The surface that this binder covers is part helix, part strand and part loop. It belongs to a bacterial DUF3343 domain-containing protein, and it offers a patch of hydrophobic side chains along with a loop threonine and several charged residues. The binder is a helical miniprotein of 73 residues.

The target sequence: MKEYLFLFHSTVGVIQTRKALQAAGMTFRVSDIPRDLRGGCGLCIWLTCPPGEEIQWVIPGHTESVYCQQDGGWRCIAHYGISPR

The starting binder: ESLEEIMRRVIERFEEDPEGAAEEFKRALKKRRFSAIIEEAIEAFREALEEGDLELAYLYFKEIYREYVAENQ

Predicted complex (target, then binder):
Amino acid sequence: MKEYLFLFHSTVGVIQTRKALQAAGMTFRVSDIPRDLRGGCGLCIWLTCPPGEEIQWVIPGHTESVYCQQDGGWRCIAHYGISPR
Amino acid sequence: ESLEEIMRRVIERFEEDPEGAAEEFKRALKKRRFSAIIEEAIEAFREALEEGDLELAYLYFKEIYREYVAENQ
């Protein structure tokens, strides 16, 4: 099990992703974005799942980026948007 | 009183009286129209309240406020 951090272009993405995760019975939580990260909206989702399962929760047009938690910080593993980061 | 002024008061009230603040905001929403983005966030706010998840409701409320101010500047 690893923890992943999802950032979104808007609150719509948070709402949709939370509903899908809840319906699937996944382990997740919604919170304010950590201060050392930036996103299109002020909320993020923390997902706990086996490595490799996280990608299925990306929603094109809504998910901005996905980070994997690592020693000493966060590693961006995917970025989706108009502007690369 | 404008909706923005009500929402600023609701932000301050949430810390001390989250249920009362949520109810005040719900009343302020009556007979008002919002963008599709804000309407979806309002629906999510109401659902969080029905589930008893006041923390989630507050998170959604803050995003509603942020988006409303941005749309009306």

At the start, the binder met the target with its third and fourth helices. From helix 3, E40 and A44 rested against the target's V12 and I15, while E47 and E51 formed salt bridges with the target's K19 and R18. From helix 4, L56, L59 and Y60 covered a patch that included the target's I15, V30 and L43, K62 paired with the target's D32, and E63 hydrogen-bonded to the target's T11 and G42. All structures described here are models, and every effect on binding is an estimate that no experiment has checked.

Trial 1 combined E51Y and E63Q, that is, E51->Y and E63->Q, and gave a much poorer predicted binder than the start. The tyrosine gave up the salt bridge with target R18 and lay against target I15. The glutamine kept the hydrogen bond to the target's G42 backbone but exchanged T11 for D32 as a partner. The whole binder also sat differently, so neither change can be judged alone.

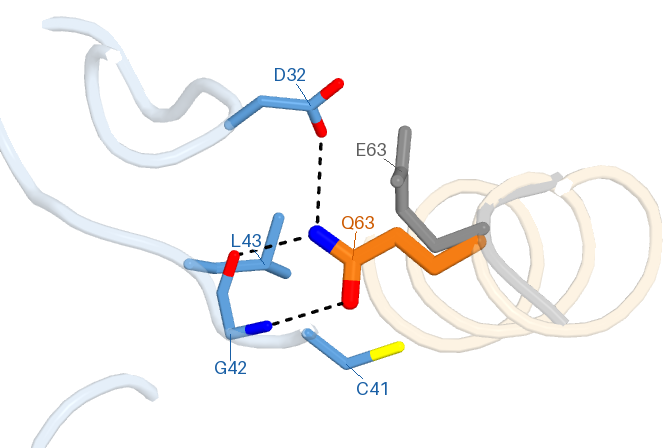
E63->Q near target D32, C41, G42 and L43, with the old binder laid onto the new pose, the old side chain gray, the new one orange and target residues blue. Only one of the repeated predictions is pictured each time, with dashes for its possible hydrogen bonds; some don't hold up in repeat predictions, and the text doesn't count them.

Trial 2 made E51->W and R66->S in the starting design, for a large predicted loss. Tryptophan could not supply the charge that had paired with target R18, and serine replaced an arginine that only grazed the target's G40 to G42 loop. The variant could not be placed reliably on the target, leaving its new contacts unknown.

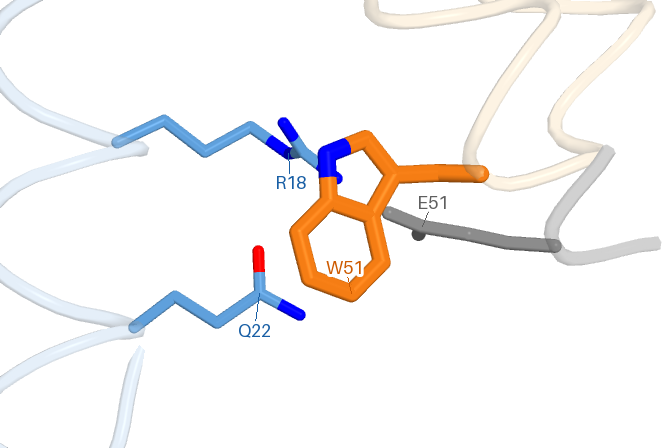
E51->W, shown with target R18 and Q22.

In trial 3, I37->V and E63->D produced a poorer predicted binder than the start. The valine settled against target V12, which the isoleucine had hardly reached. The aspartate held the hydrogen bond to target T11 but lost contact with target G42. Its shorter reach may have mattered, though the two changes were not separated.

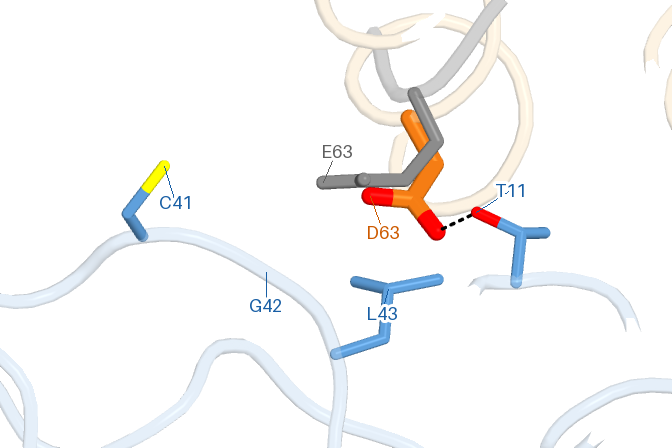
E63->D beside target T11, C41, G42 and L43.

Trial 4 paired I37->E with E40->M, both in helix 3, and brought a predicted gain. E37 now lay against target V12, and M40 extended across both V12 and I15 of the target helix. A flexible, nonpolar methionine plausibly suits those side chains better than a charged glutamate, although the credit belongs to the pair. Elsewhere, binder E67 gained a hydrogen bond to target T11, and binder E63 lost its bond to the target's G42 backbone. This became the best design so far.

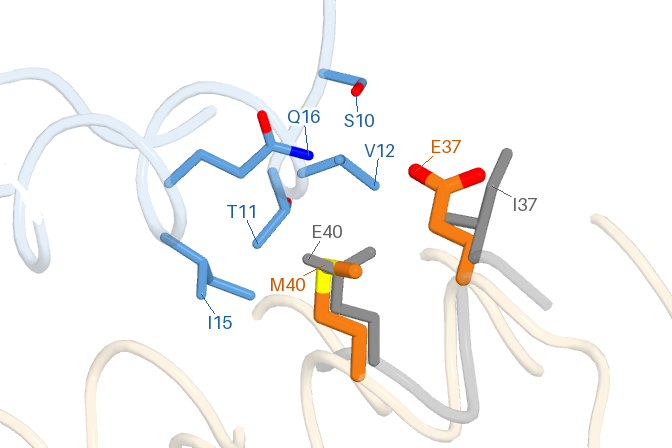
E40->M and I37->E with target S10, T11, V12, I15 and Q16.

Trial 5 added E63->Q and E67->V, and the result was a better predicted binder. Q63 kept the hydrogen bond to target T11 and the contact with L43, but no longer leaned on G42. V67 gave up its predecessor's hydrogen bond to T11, while binder E37 gained bonds to that threonine's side chain and backbone. Removing nearby negative charges may have let E37 move in. Both changes joined those of trial 4 in the best design so far.

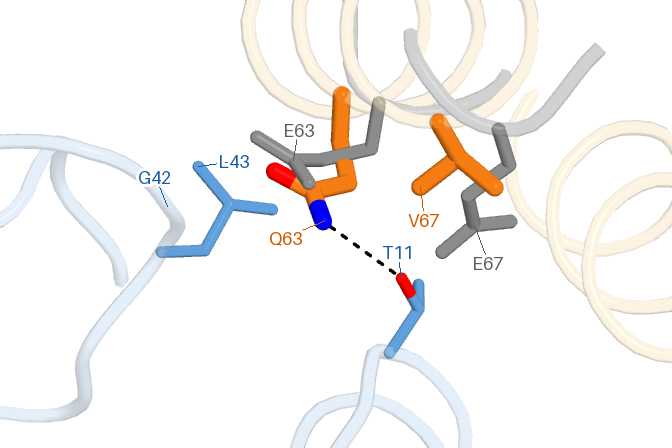
E63->Q and E67->V with target T11, G42 and L43.

With I38->V and L56->V, trial 6 showed a large predicted loss. Binder position 38 had no lasting contact with the target in either form. L56, in helix 4, had spanned R18 on the target's helix and V30 on its strand, but valine reached only R18. Binder Y60 gained contact with R18, and binder R66 left target G42. Valine may be too short for the span, though an effect of position 38 within the binder cannot be excluded.

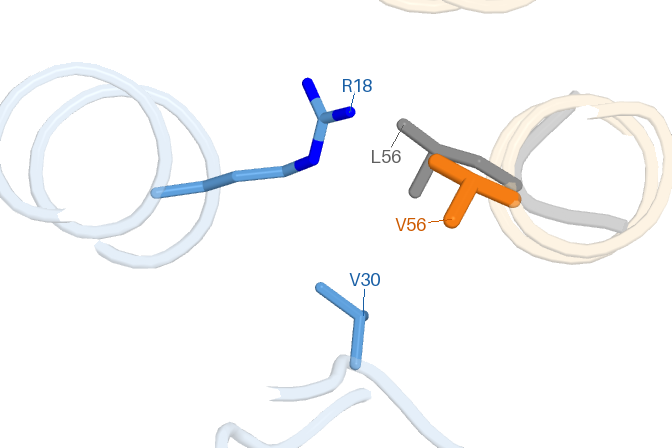
L56->V with target R18 and V30.

Trial 7 introduced Q63->Y and R66->Y, making a much poorer predicted binder. Y63 still hydrogen-bonded to target T11 but lost touch with L43. In the best design so far, R66 formed a salt bridge with target D32 and rested on G42, whereas the uncharged Y66 lay against target C41. Binder E37 also lost its hold on T11, suggesting that the bulky rings fitted poorly around these loops.

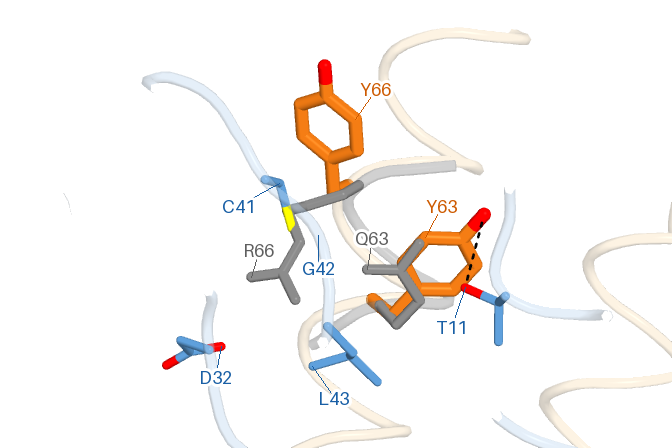
Q63->Y and R66->Y near target T11, D32, C41, G42 and L43.

Trial 8 made the single change L56->A, and the predicted loss was large. Alanine kept neither of the leucine's contacts, with target R18 or V30. Other contacts shifted too: binder E43 replaced E47 as the partner of target K19, and binder R66 left target G42. Because this change stood alone, it supports the idea that position 56 needs enough nonpolar length to reach the target's strand.

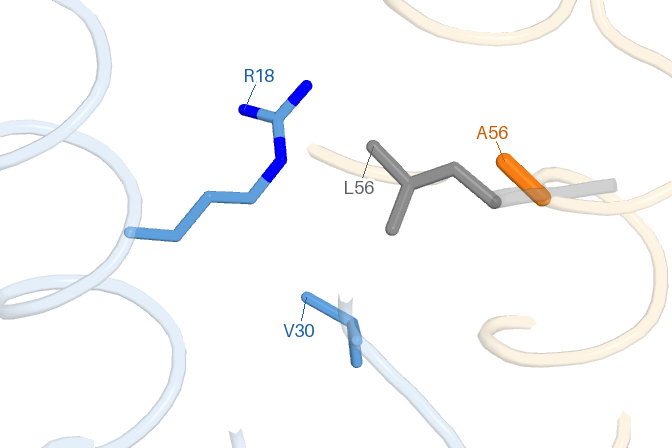
L56->A with target R18 and V30.

Q63->I, in trial 9, gave a much poorer predicted binder. Isoleucine still touched target T11 and L43, but its side chain cannot form a hydrogen bond. Binder E37 lost its bond to the T11 backbone, and binder R66 traded target D32 and G42 for a bond to the backbone of C41. The glutamine's amide probably helps to organize the polar contacts around it.

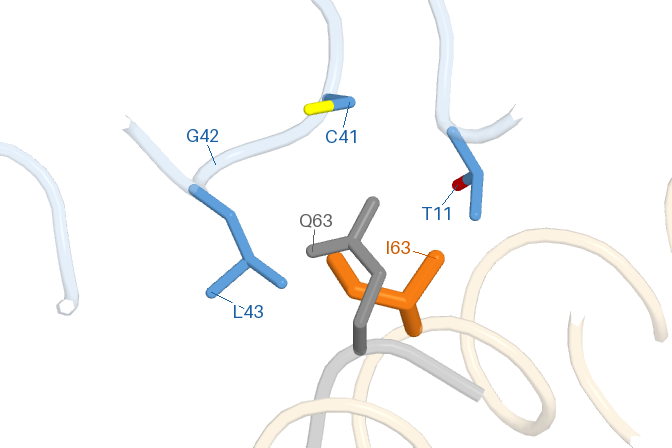
Q63->I beside target T11, C41, G42 and L43.

Trial 10 combined L56->T with Q63->E and came out as a large predicted loss. A short, polar side chain replaced the leucine that had spanned target R18 and V30, and a negative charge returned near target T11. Either could have hurt, but the modeling found no trustworthy arrangement of the complex from which to read contacts.

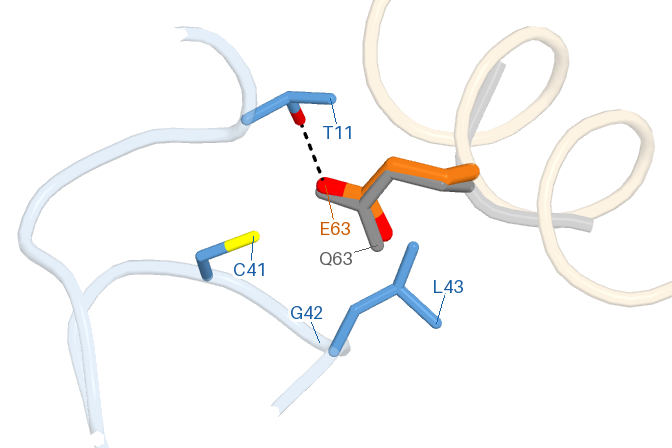
Q63->E, shown with target T11, C41, G42 and L43.

In trial 11, F45->V and Y60->F made a poorer predicted binder. Y60 had rested on target I15 and L43 and hydrogen-bonded to R18. Phenylalanine, lacking the hydroxyl, lost that bond, even as it spread onto target T11, V14 and R18. Binder position 45 had no regular target contact before or after, so shrinking it may have affected the binder's own fold. Whichever change was responsible, broader contact did not make up for it.

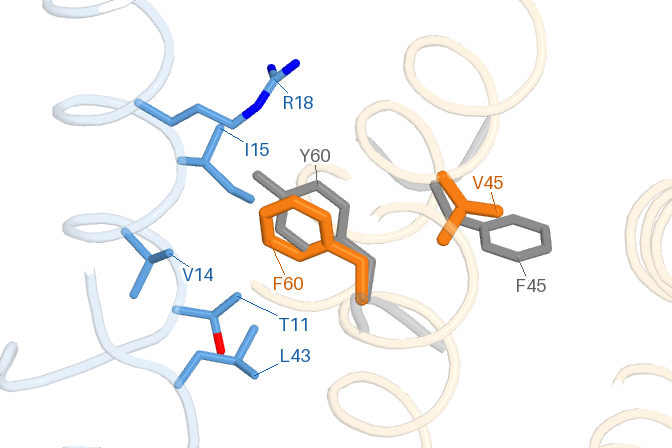
Y60->F and F45->V with target T11, V14, I15, R18 and L43.

Trial 12 reversed a charge with E37->K, at a large predicted loss. The glutamate had hydrogen-bonded to both the side chain and the backbone of target T11, while the lysine found no stable partner. Binder R66 also lost target D32 and G42. A carboxylate accepts hydrogen bonds and a charged lysine only donates them, which likely explains the mismatch at this loop.

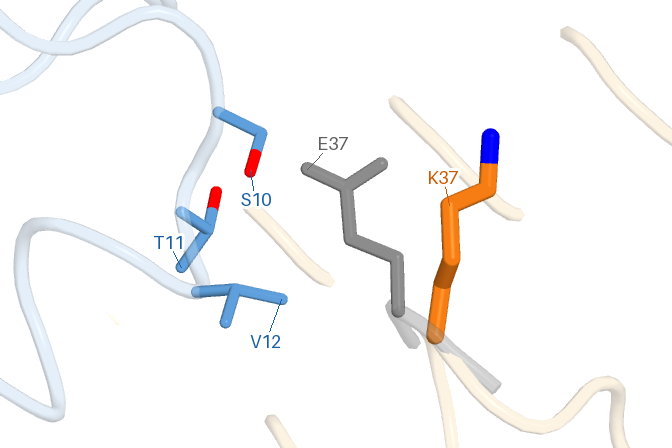
E37->K near target S10, T11 and V12.

The change in trial 13 was L59->Q, and the design was a poorer predicted binder. The leucine had lain across V30, S31 and L43 on the target's strands, and glutamine retained only V30. The two side chains are similar in size, so the polar tip seems a worse match for this largely hydrophobic spot.

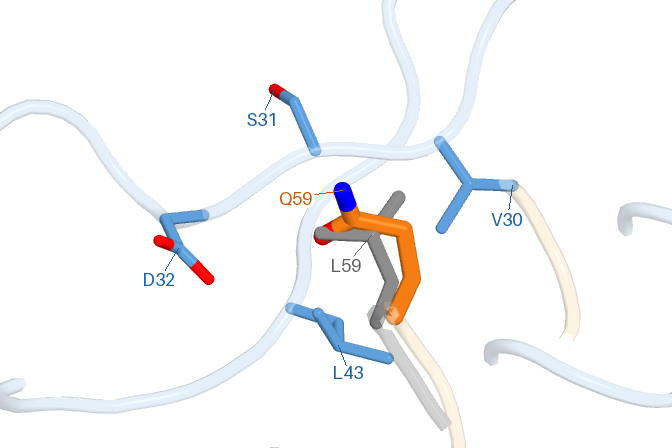
L59->Q with target V30, S31, D32 and L43.

Trial 14 brought together L59->F and Q63->Y, yielding a much poorer predicted binder. The original residues sat one helical turn apart, and both touched target L43. Two aromatic rings may have crowded that area, but the variant's position on the target was too uncertain to confirm it.

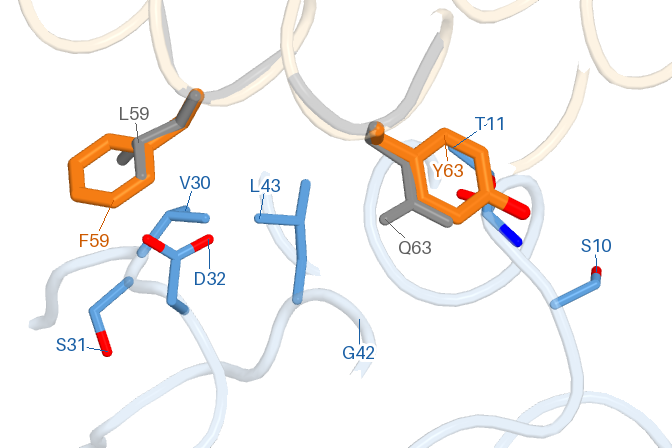
L59->F and Q63->Y, with the variant laid onto the earlier design's pose, near target T11, V30, D32 and L43.

In trial 15, L59->V led to a large predicted loss. Valine stayed against target L43 but fell short of V30 and S31, and binder R66 came away from target G42. Taken with the glutamine result, this suggests that position 59 needs both nonpolar character and a leucine's reach.

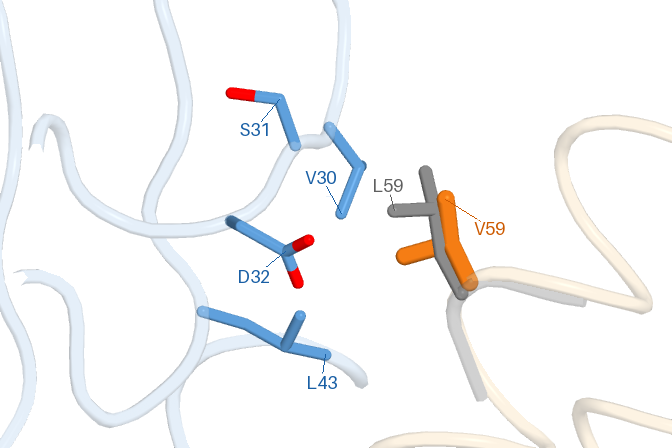
L59->V with target V30, S31, D32 and L43.

Trial 16 tested Y60->W with R66->M, and this was a much poorer predicted binder. Tryptophan kept target I15 and L43 and added V14, but lost the hydrogen bond to R18. Methionine could not pair with target D32 and only brushed G42. The binder's A44, E47 and L56 also parted from target I15, K19 and R18, respectively, perhaps because the larger ring nudged the surfaces apart.

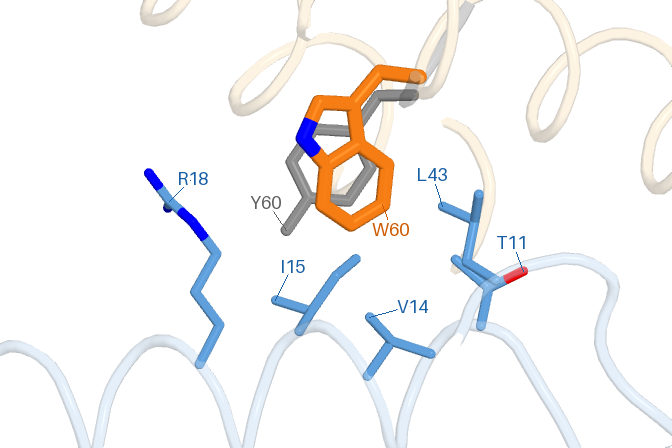
Y60->W with target T11, V14, I15, R18 and L43.

E43->N and L56->A, in trial 17, amounted to a large predicted loss. Binder position 43 made no persistent target contact as either residue, and A56 again failed to reach target R18 and V30. Given trial 8, the alanine alone could account for the outcome.

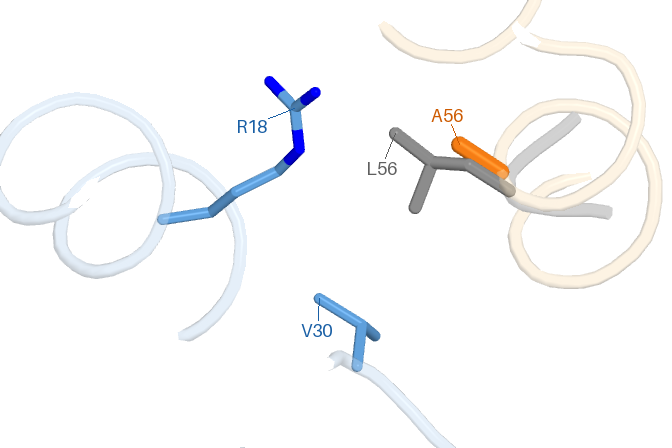
L56->A beside target R18 and V30.

Trial 18 made E51->Q, which left predicted binding about the same. Although E51 had formed a salt bridge in the starting design, in the best design so far it merely skimmed target R18 and Q22. The glutamine skimmed only Q22, so there was apparently little to lose by removing the charge. The change was not kept.

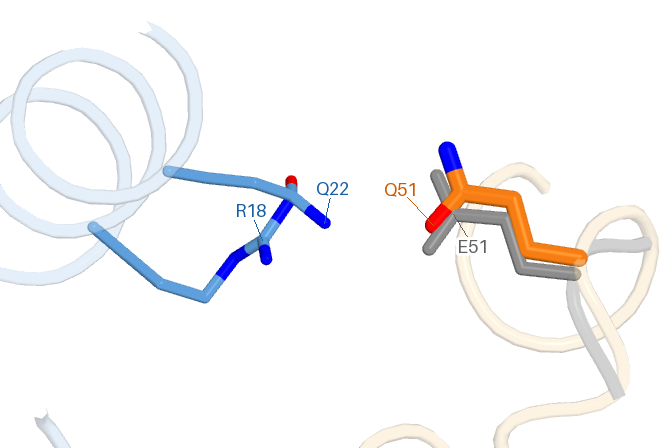
E51->Q with target R18 and Q22.

Trial 19 made E15->P and gave a better predicted binder, so the change was kept. This binder position lies in helix 1, and neither residue made sustained contact with the target. Proline restricts the backbone and might influence the binder's shape, but the contacts do not explain the gain.

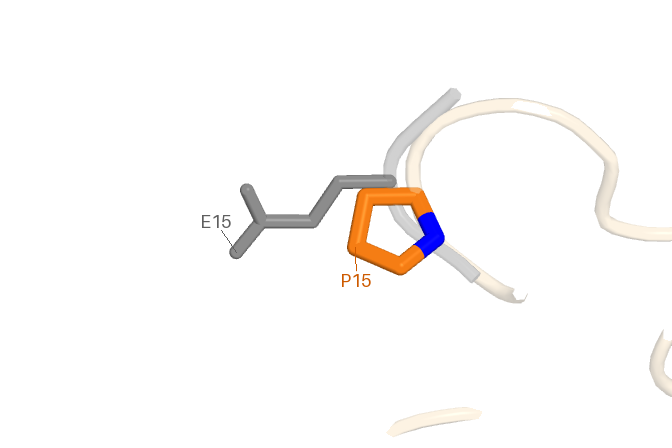
E15->P in the binder, with no target residue close enough to be drawn.

The best design overall carried E15->P, I37->E, E40->M, E63->Q and E67->V, and it was a much better predicted binder than the start, with a confidently modeled interface.

Its sequence: ESLEEIMRRVIERFPEDPEGAAEEFKRALKKRRFSAEIEMAIEAFREALEEGDLELAYLYFKQIYRVYVAENQ

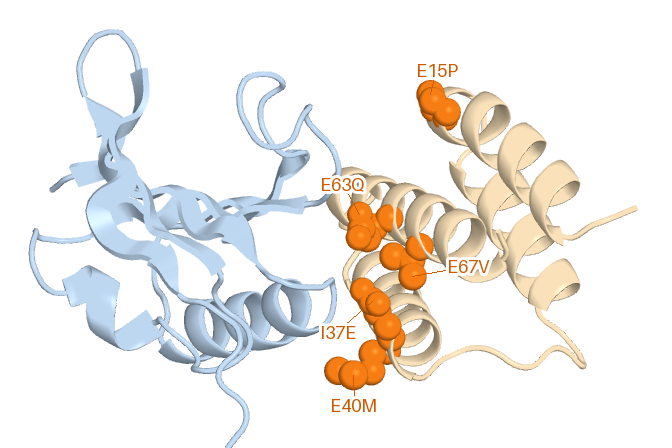
The whole final complex, with the target pale blue, the binder pale orange and the side chains that differ from the start as orange spheres.

For this target, the predictions favor a closely fitted hydrophobic center on the binder's helix 4. That means leucine at 56 to span target R18 and V30, leucine at 59 to cover target V30, S31 and L43, and tyrosine at 60 against target I15 and L43. Shorter side chains at 56 or 59, or a polar one at 59, brought predicted losses. So did new aromatic rings at 59, 60, 63 and 66, though these were only tried alongside other changes. On helix 3, the binder's M40 and A44 extend the nonpolar surface over target V12 and I15.

Around that center, the predictions favor specific polar partners. Target T11 is best served by a hydrogen bond acceptor, glutamate, at binder position 37 and a glutamine at 63, while lysine at 37 and isoleucine at 63 are to be avoided. The favored design also matches charges, with binder E47 facing target K19 and binder K62 and R66 facing target D32.